# Fitting a nanobody to an acidic, aromatic surface

This site mixes aromatic rings and methionines with many acidic side chains. A binder has to cover the greasy parts without stranding the nearby charges away from water or a polar partner. The target is an Actinomycetes protein containing an Activator of Hsp90 ATPase homologue 1/2-like C-terminal domain.

Target sequence: MTTTPSGFFQRRAEGPAVSFQRTFRAPAADVWDAITESDRLARWIGYWTGDPADGHVQFTMNAEGDENMTPARYDIRRCEPPTVLQVHTTDDFGTWDLIAELTEVEGVTTLTLSQIIDDVATIENTGPGWEYYLDRLVAAATGADPELIDFDDYYPAQQAYYLGIQQEVVDAG

Starting nanobody: QVQLVESGGGLVQAGGSLRLSCAASGFTLSYRNSAWYRQAPGKEREWVAAIFPSGGRTKYADSVKGRFTISRDNAKNTVYLQMNSLKPEDTAVYYCYVKWMSQYWGQGTQVTVSA

Computed backbone of the complex, before any changes:
């Protein structure tokens, strides 16, 4: 089975980004809950613990229940419910700077997820990765089973597309 | 169920070599970042080497450059660390680490380098 990549290069005030869009026939508040409430987030990507009022949370991906997973600290840089969330973390492979934006028009909410690019070499796997997880979000939001979505349908199938995006980012710099 | 299983550790004389293996099950290793870390007794865990999905891209800590080589065999779903010219200061538990959006750690394998 093949999937159609749709991520795109976007020059933002925060830096060059790869952005992804999904639409939902739902109010922005419902989509916001799906991406911010820990139990809702856990249906498609992972869960967080701690107190957001501290300006950060501990995030754990829940891929297949791996007991050796280590929570990662995510700093909350912007939180303007129900429309803007920006979170940030750094690991040994680079920086994750993610901006989620919601716009509702006539009962349809568009989520735009942007990853600010620190190292262009990561685009070839982060692109298919976000296509995969955002399809899991859509599945969770529509009552389908996210576990039926198989990453092998996204990579290496989408690699060439995202190497093209990588070249766009390089050429723009 | 996602698992990472390290093997290949042991006791070796200074100047010798060992090859560590990290076999993954429950997910495909080829599209994820992989790394080796080590932890000596009483010390913090430290990064040793990394390999990226686009084959051939690797990074090494300064203390191991020229002596250690990280590699991946996608057909076996396995990451390797070839450790040459071993020194007593390389003695540690070596951990396999895999990351994209999920972070996975192996249970570790002991490497002991005697003087």

All structures and binding outcomes here are computed, and none has been measured. Numbering runs sequentially along each chain and follows no antibody scheme. Each candidate is built on the running best and compared with it. Residues belong to the binder unless marked as the target's.

## The three binding loops

Candidate 1 combines Ser30Gly, Tyr31Gly and Ser34Asn in CDR1 with Ser54Thr in CDR2. Tyr31 lies against the target's Phe151 and Tyr155, and Ser54 hydrogen-bonds to its Glu124. Ser30 and Ser34 only graze its Tyr155 and Phe93, respectively. Do these mutations disrupt association?

Result: Yes, predicted association is disrupted, and the starting design stays. No reliable pose emerges. Losing the tyrosine ring is a plausible cause, but four changes cannot be separated.

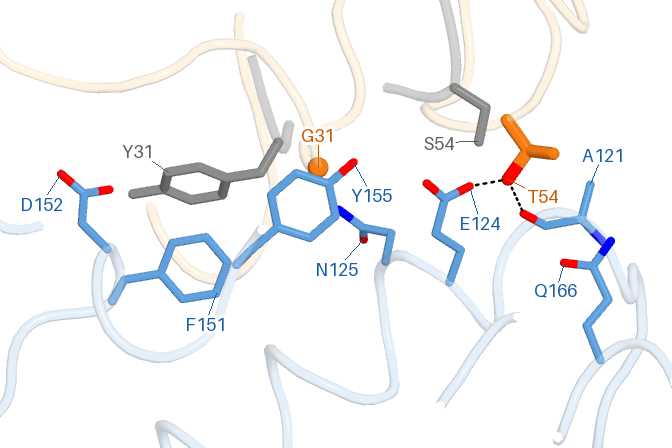
Tyr31Gly and Ser54Thr near the target's Glu124, Phe151 and Tyr155, with old side chains gray, new ones orange and target residues blue. Dashes in these pictures mark polar contacts in a single prediction; the text follows the consensus of the predictions, so the two can differ.

Candidate 2 makes Tyr104Ala in CDR3, where the tyrosine rests on the target's Met69. How would you describe the impact on binding?

Result: Positive, by prediction, and this becomes the running best. Alanine still touches the target's Met69, while Val2 gains its Asn68. The ring seems dispensable, though the contacts do not explain the gain.

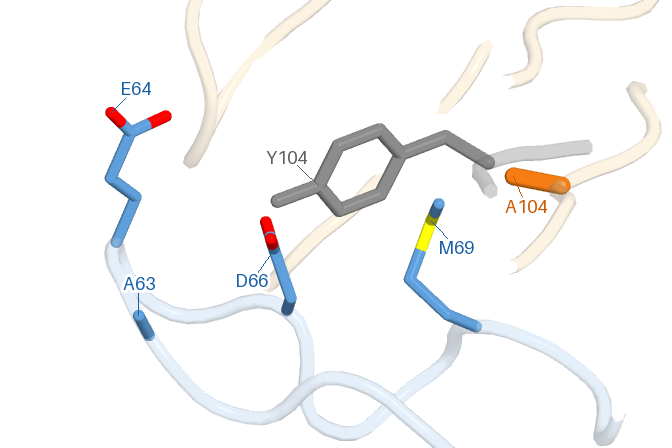
Tyr104Ala beside the target's Glu64, Asp66 and Met69.

Candidate 3 makes Met101Phe in CDR3. The methionine sits against the target's Phe59, Met61, Trp96 and Trp130, with a backbone hydrogen bond to its Tyr74. Will the binder engage more strongly?

Result: Yes, more strongly in the model, and the mutation is kept. Phenylalanine gives up the target's Phe59 and Tyr74, keeps the other three, and reaches its helical Thr126, Gly129 and Tyr133. A flat, rigid ring probably suits this aromatic pocket better than a flexible chain.

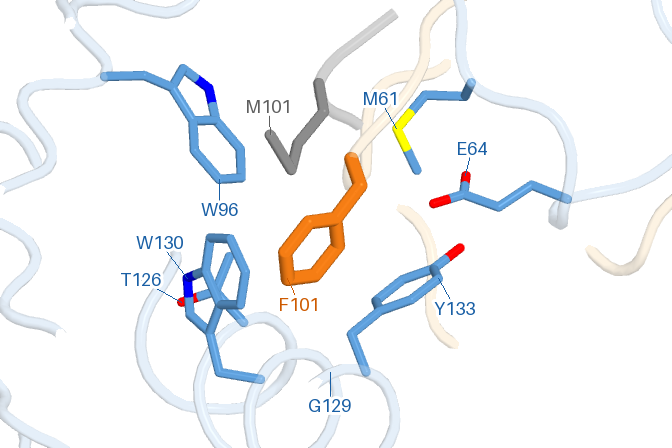
Met101Phe among the target's Met61, Trp96, Trp130 and Tyr133.

Candidate 4 makes Gln103Arg in CDR3, where glutamine brushes the target's Met69, Thr70 and Pro71. Does association become less stable?

Result: Yes, it is predicted to be much less stable, so the mutation is dropped. Arginine lies on the target's Thr70 and Ala72 without forming a salt bridge. An unpaired charge may be costly, but the contacts hardly explain so large a loss.

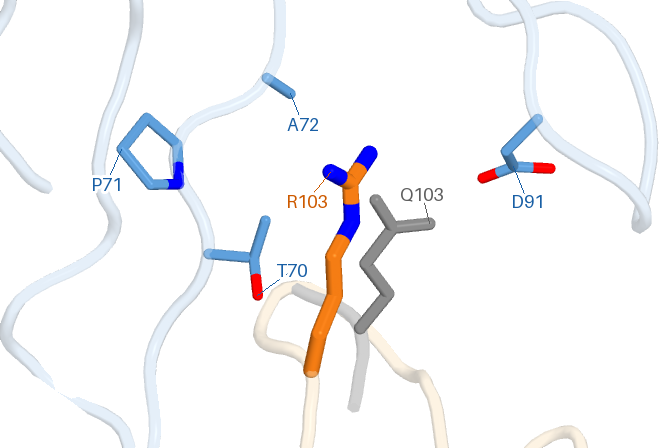
Gln103Arg near the target's Thr70, Ala72 and Asp91.

## Along the target's helices

Candidate 5 combines Tyr31His, Ala35Phe, Phe52Asp and Ser54Ile. Tyr31 covers the target's Phe151 and Tyr155 and has a backbone hydrogen bond to its Asn125. Ala35 touches the target's Phe93, Phe52 touches its Ala121, and Ser54 hydrogen-bonds to its Glu124. Gain, loss or no change?

Result: A large predicted loss, with no dependable pose, and the running best stands. Crowding at position 35, an added acid and a lost serine hydroxyl could each contribute.

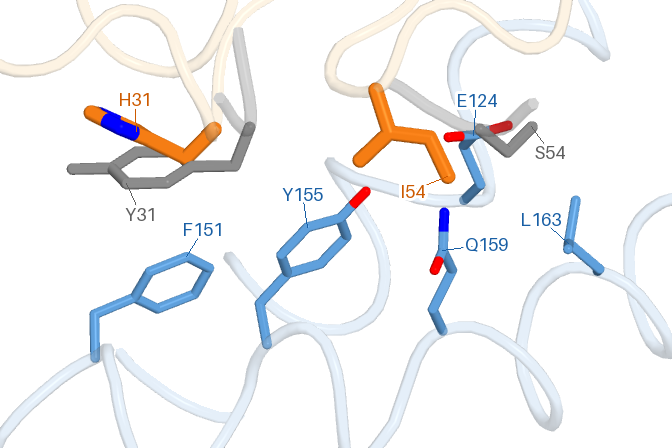
Ser54Ile and Tyr31His, laid onto the earlier design's pose, near the target's Glu124, Phe151 and Tyr155.

Candidate 6 combines Gly26Asp, Pro53Ala, Lys59Asp and Ser102Phe. Gly26 has no regular partner, Pro53 touches the target's Glu124 and Asn125, and Lys59 pairs with its Asp119. Ser102 nestles against the target's Met61 and Met69 and hydrogen-bonds to its Glu64. Does this variant outperform the running best?

Result: No, it underperforms badly in the prediction and is set aside. The model cannot place it with confidence. Charge repulsion at position 59 and bulk at 102 are both suspects.

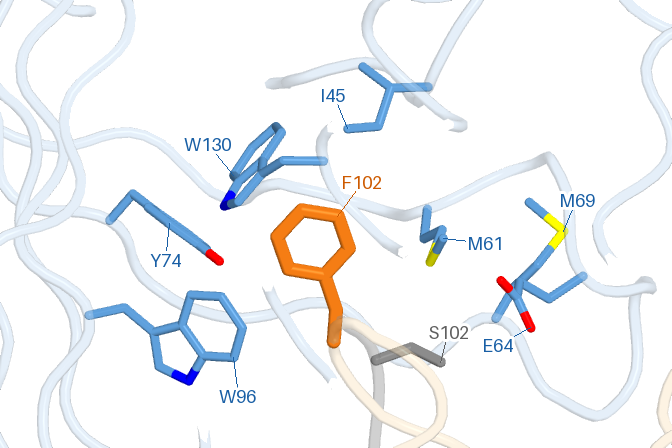
Ser102Phe near the target's Met61, Glu64 and Met69.

Candidate 7 makes Tyr31Leu alone, replacing the CDR1 residue that meets the target's Asn125, Phe151 and Tyr155. Does it disrupt association?

Result: Yes, severely, according to the model, which finds no convincing pose. Tyrosine stays. Hydrophobicity alone seems insufficient, perhaps because leucine lacks a flat face to offer the target's rings.

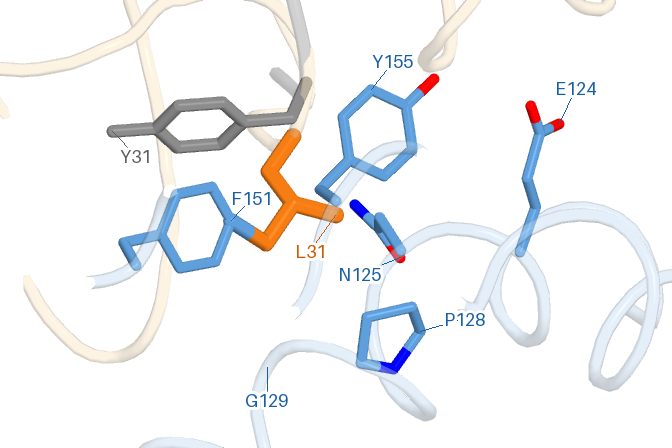
Tyr31Leu near the target's Asn125, Phe151 and Tyr155.

## CDR3 and the surrounding rim

Candidate 8 combines Thr28Lys, Pro53Ala, Lys99Arg and Gln103Arg. Thr28 in CDR1 has no lasting contact, and Pro53 touches the target's Glu124 and Asn125. Lys99 forms a salt bridge with the target's Asp91 and touches its Phe93, while Gln103 skims its Met69 to Pro71. What is the impact on binding?

Result: Positive, most likely, and all four enter the running best. Lys28 forms a salt bridge with the target's Asp152, while Ala53 only grazes its Asn125. Arg99 keeps lysine's contacts and adds the target's Trp96. Arg103 now touches the target's Ala72 and Asp91, hydrogen-bonds to its Thr89, and bonds backbone to backbone with its Thr70.

Added positive charge plausibly suits this acidic surface, but no single mutation can take the credit. Gln103Arg fared badly alone, so its effect seems to depend on its companions.

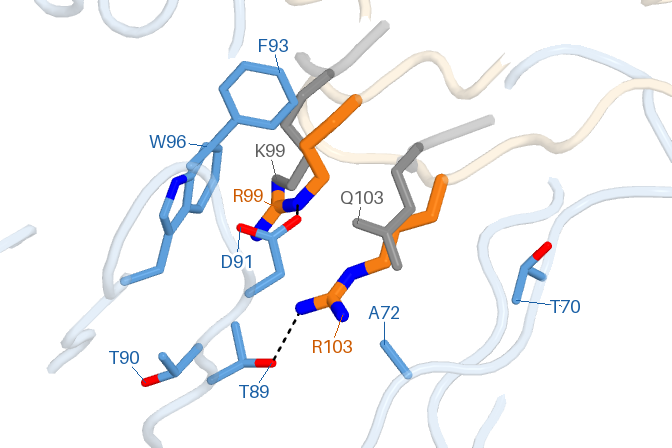
Gln103Arg and Lys99Arg near the target's Thr70, Thr89, Asp91 and Trp96.

Candidate 9 combines Ile51Gly, Phe52Trp, Phe101Tyr and Ser102Phe. Phe52 contacts the target's Phe93, which Ile51 just reaches. Phe101 occupies the aromatic pocket, and Ser102 hydrogen-bonds to the target's Glu64. Will the binder engage more strongly?

Result: No, far less strongly by prediction, and none is kept. No trustworthy pose appears. Three enlarged side chains may overfill the interface, and glycine may loosen CDR2.

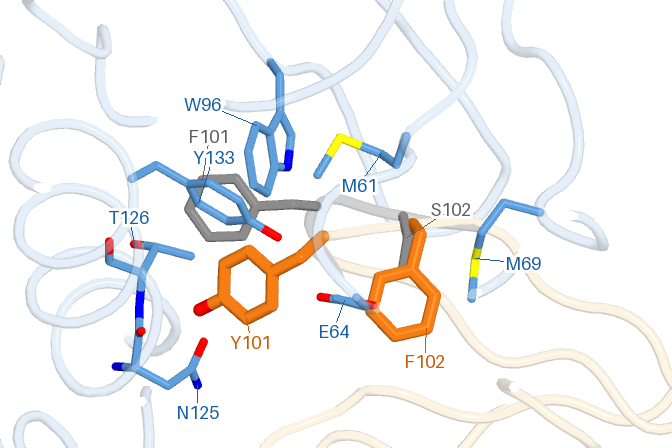
Phe101Tyr and Ser102Phe, laid onto the earlier design's pose, near the target's Met61, Glu64, Trp96 and Tyr133.

Candidate 10 makes Ala104Phe, where alanine touches the target's Met69. Does association become less stable?

Result: No, computed stability is about the same, and alanine stays. The ring retains the target's Met69 and adds its Glu64 and Gly65 without benefit. There is apparently room here, so size alone is unlikely to explain tyrosine's earlier showing.

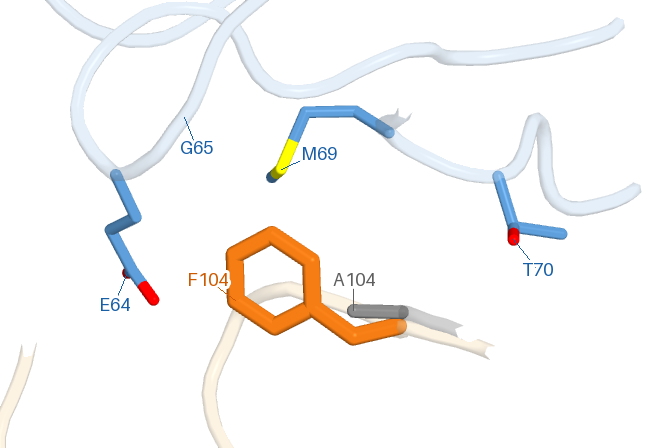
Ala104Phe beside the target's Glu64, Gly65 and Met69.

Candidate 11 combines Tyr31Phe, Phe52Met, Phe101Tyr and Ser102Asn. Tyr31 meets the target's Asn125, Phe151 and Tyr155, and Phe52 its Phe93. Phe101 fills the pocket, while Ser102 bonds to the target's Glu64. Gain, loss or no change?

Result: A large predicted loss, without a credible pose, so nothing carries forward. Even these modest swaps are poorly tolerated together. Burying a hydroxyl at position 101 is one possible cost.

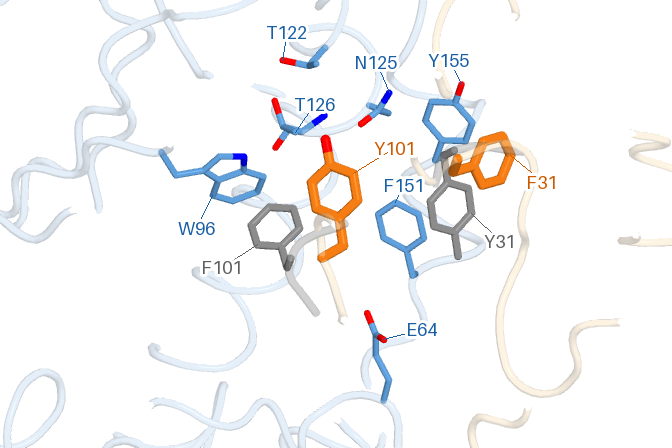
Phe101Tyr and Tyr31Phe, laid onto the earlier design's pose, near the target's Trp96, Asn125, Phe151 and Tyr155.

## Around the target's Asp91 and Phe93

Candidate 12 combines Arg32Gly, Ala50Leu, Tyr97Ile and Trp100Leu. Arg32 pairs with the target's Glu64. Ala50 and Tyr97 touch the target's Phe93, and Tyr97 hydrogen-bonds to its Asp91. Trp100 bonds to the target's Asn125 and covers its Gly129 and Phe151. Does this variant outperform the running best?

Result: No, it is predicted to fall far short and is discarded. Its pose is uncertain. Removing a salt bridge and two hydrogen-bonding rings together probably costs too much.

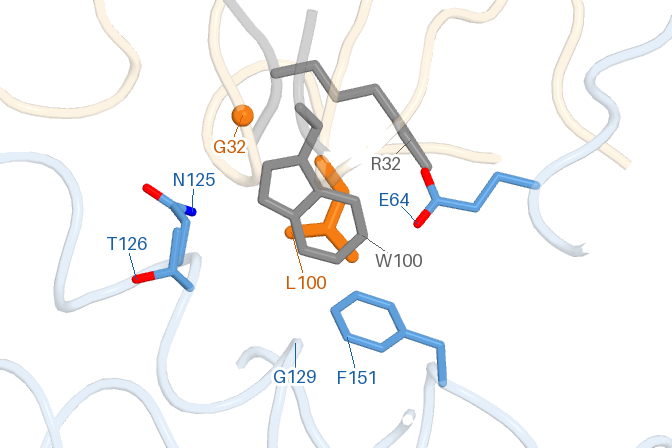
Trp100Leu and Arg32Gly near the target's Glu64, Asn125 and Phe151.

Candidate 13 combines Phe27Tyr, Arg57Tyr, Phe101Leu and Arg103His. Phe27 touches the target's Met69, Arg57 pairs with its Asp119, and Phe101 fills its pocket. Arg103 contacts the target's Thr70, Ala72, Thr89 and Asp91. Is association disrupted?

Result: Yes, heavily, in the model, and the running best stands. Tyr27 adds the target's Glu64, but Tyr57 loses the salt bridge and His103 loses the target's Thr89 and Asp91. Leu101 sits much as methionine did, away from the target's Thr126, Gly129 and Tyr133. Ser54 also loses its hydrogen bonds. The cost may be spread over these losses.

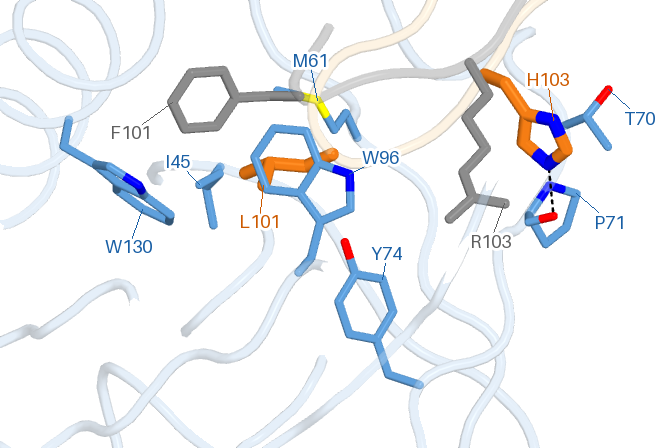
Phe101Leu and Arg103His near the target's Met61, Thr70, Trp96 and Trp130.

Candidate 14 makes Ala50Ile in CDR2, where alanine sits against the target's Phe93. How would you describe the impact?

Result: Strongly negative, by prediction, so alanine stays. Isoleucine touches the target's Asp92 as well as Phe93, and Lys59 gains a bond to that aspartate's backbone. However, Tyr97 loses its hydrogen bond to the target's Asp91, and Arg99 its packing there. The extra bulk probably nudges this target loop out of place.

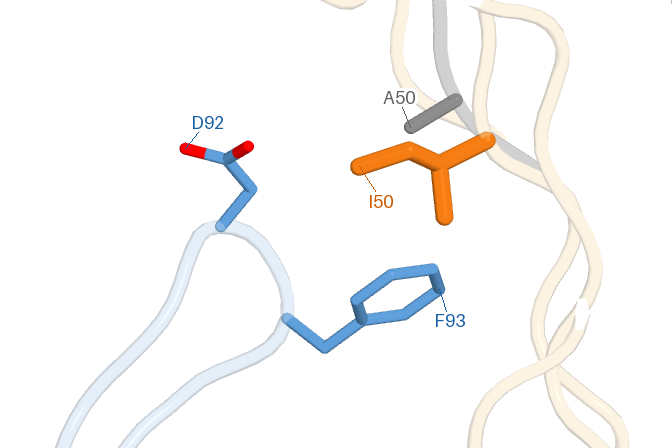
Ala50Ile beside the target's Asp92 and Phe93.

Candidate 15 makes Arg99Gln in CDR3. Arginine forms a salt bridge with the target's Asp91 and touches its Phe93 and Trp96. Will the binder engage more strongly?

Result: No, about as strongly in the prediction, and arginine stays. Glutamine hydrogen-bonds to the target's Asp91 and still touches its Phe93. Arg103 takes over the salt bridge, which may make the charge at position 99 dispensable.

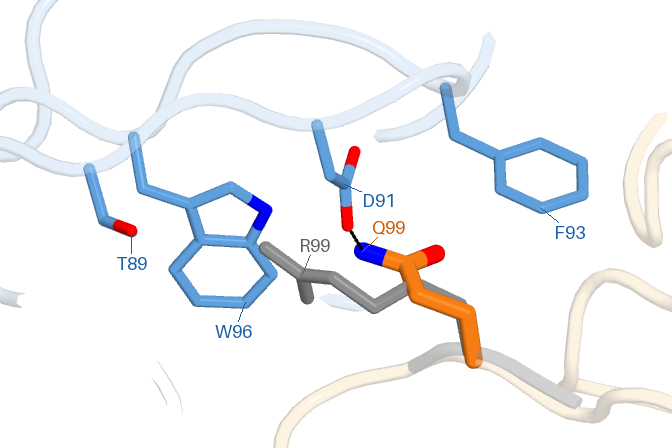
Arg99Gln near the target's Asp91, Phe93 and Trp96.

## The flanks of the pocket

Candidate 16 makes Tyr31Ser, where tyrosine lies against the target's Asn125, Phe151 and Tyr155. Does association become less stable?

Result: Yes, predicted stability drops sharply, no firm pose is found, and tyrosine stays. A hydroxyl alone serves no better than leucine's hydrocarbon, suggesting that the ring matters.

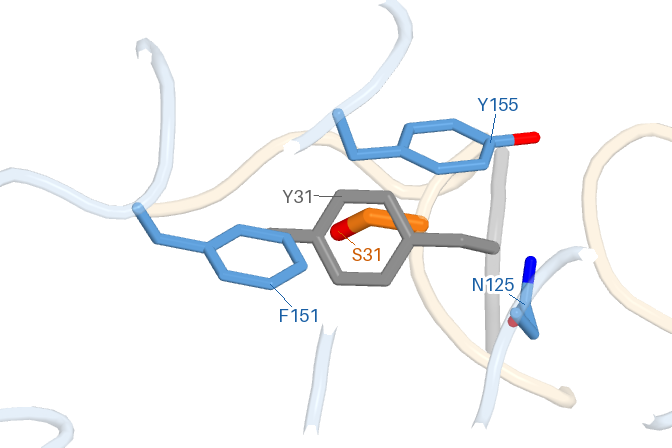
Tyr31Ser near the target's Asn125, Phe151 and Tyr155.

Candidate 17 makes Ser102Met in CDR3. Serine fits against the target's Met61 and Met69 and hydrogen-bonds to its Glu64. Gain, loss or no change?

Result: A large computed loss, with no reliable placement, so serine stays. Methionine cannot supply that hydrogen bond and probably crowds the spot. The poor showing of candidates carrying phenylalanine or asparagine here also fits a size limit.

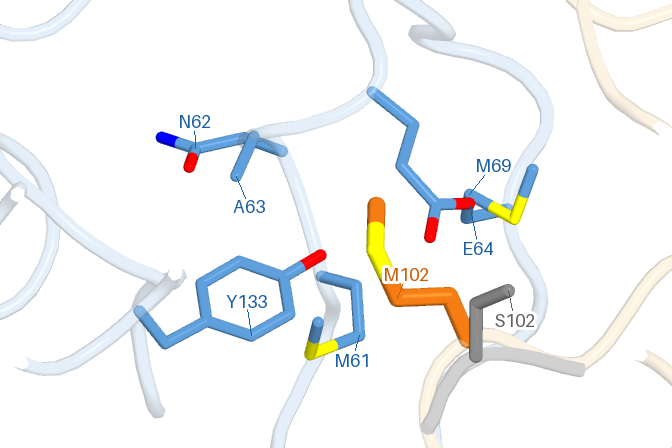
Ser102Met, laid onto the earlier design's pose, near the target's Met61, Glu64 and Met69.

## What the target wants

The best design overall is candidate 8, carrying Thr28Lys, Pro53Ala, Lys99Arg, Met101Phe, Gln103Arg and Tyr104Ala. It is predicted to bind far better than the starting nanobody, with a confidently modelled interface.

Final sequence: QVQLVESGGGLVQAGGSLRLSCAASGFKLSYRNSAWYRQAPGKEREWVAAIFASGGRTKYADSVKGRFTISRDNAKNTVYLQMNSLKPEDTAVYYCYVRWFSRAWGQGTQVTVSA

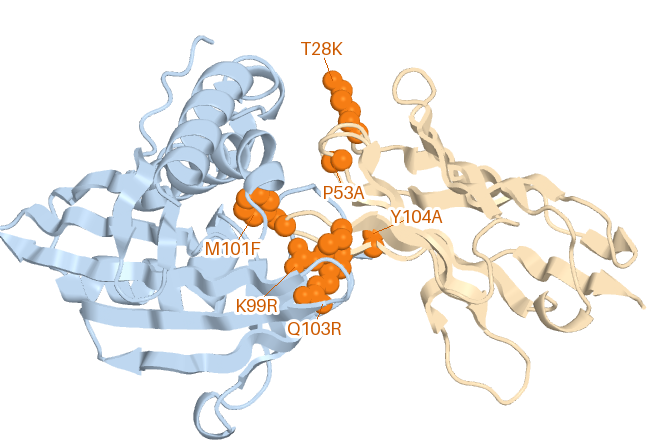
The final complex, with the target pale blue, the binder pale orange and side chains that differ from the start as orange spheres.

The predictions favor phenylalanine at binder position 101, in the pocket lined by the target's Met61, Trp96, Trp130 and Tyr133, and tyrosine at 31 against its Phe151 and Tyr155. They also favor small residues in tight places: alanine at 50 beside the target's Phe93, and serine at 102 bonded to its Glu64. Phe52, Tyr97 and Trp100 supply further aromatic contacts, though none is tested alone.

Around this core, the favored design pairs Lys28, Arg32, Arg57 and Arg99 with the target's Asp152, Glu64, Asp119 and Asp91, respectively, while Ser54 bonds to its Glu124. Position 99 also accepts glutamine, and 104 accepts alanine or phenylalanine. The predictions argue against removing the ring at 31, enlarging 50 or 102, and introducing Arg103 on its own.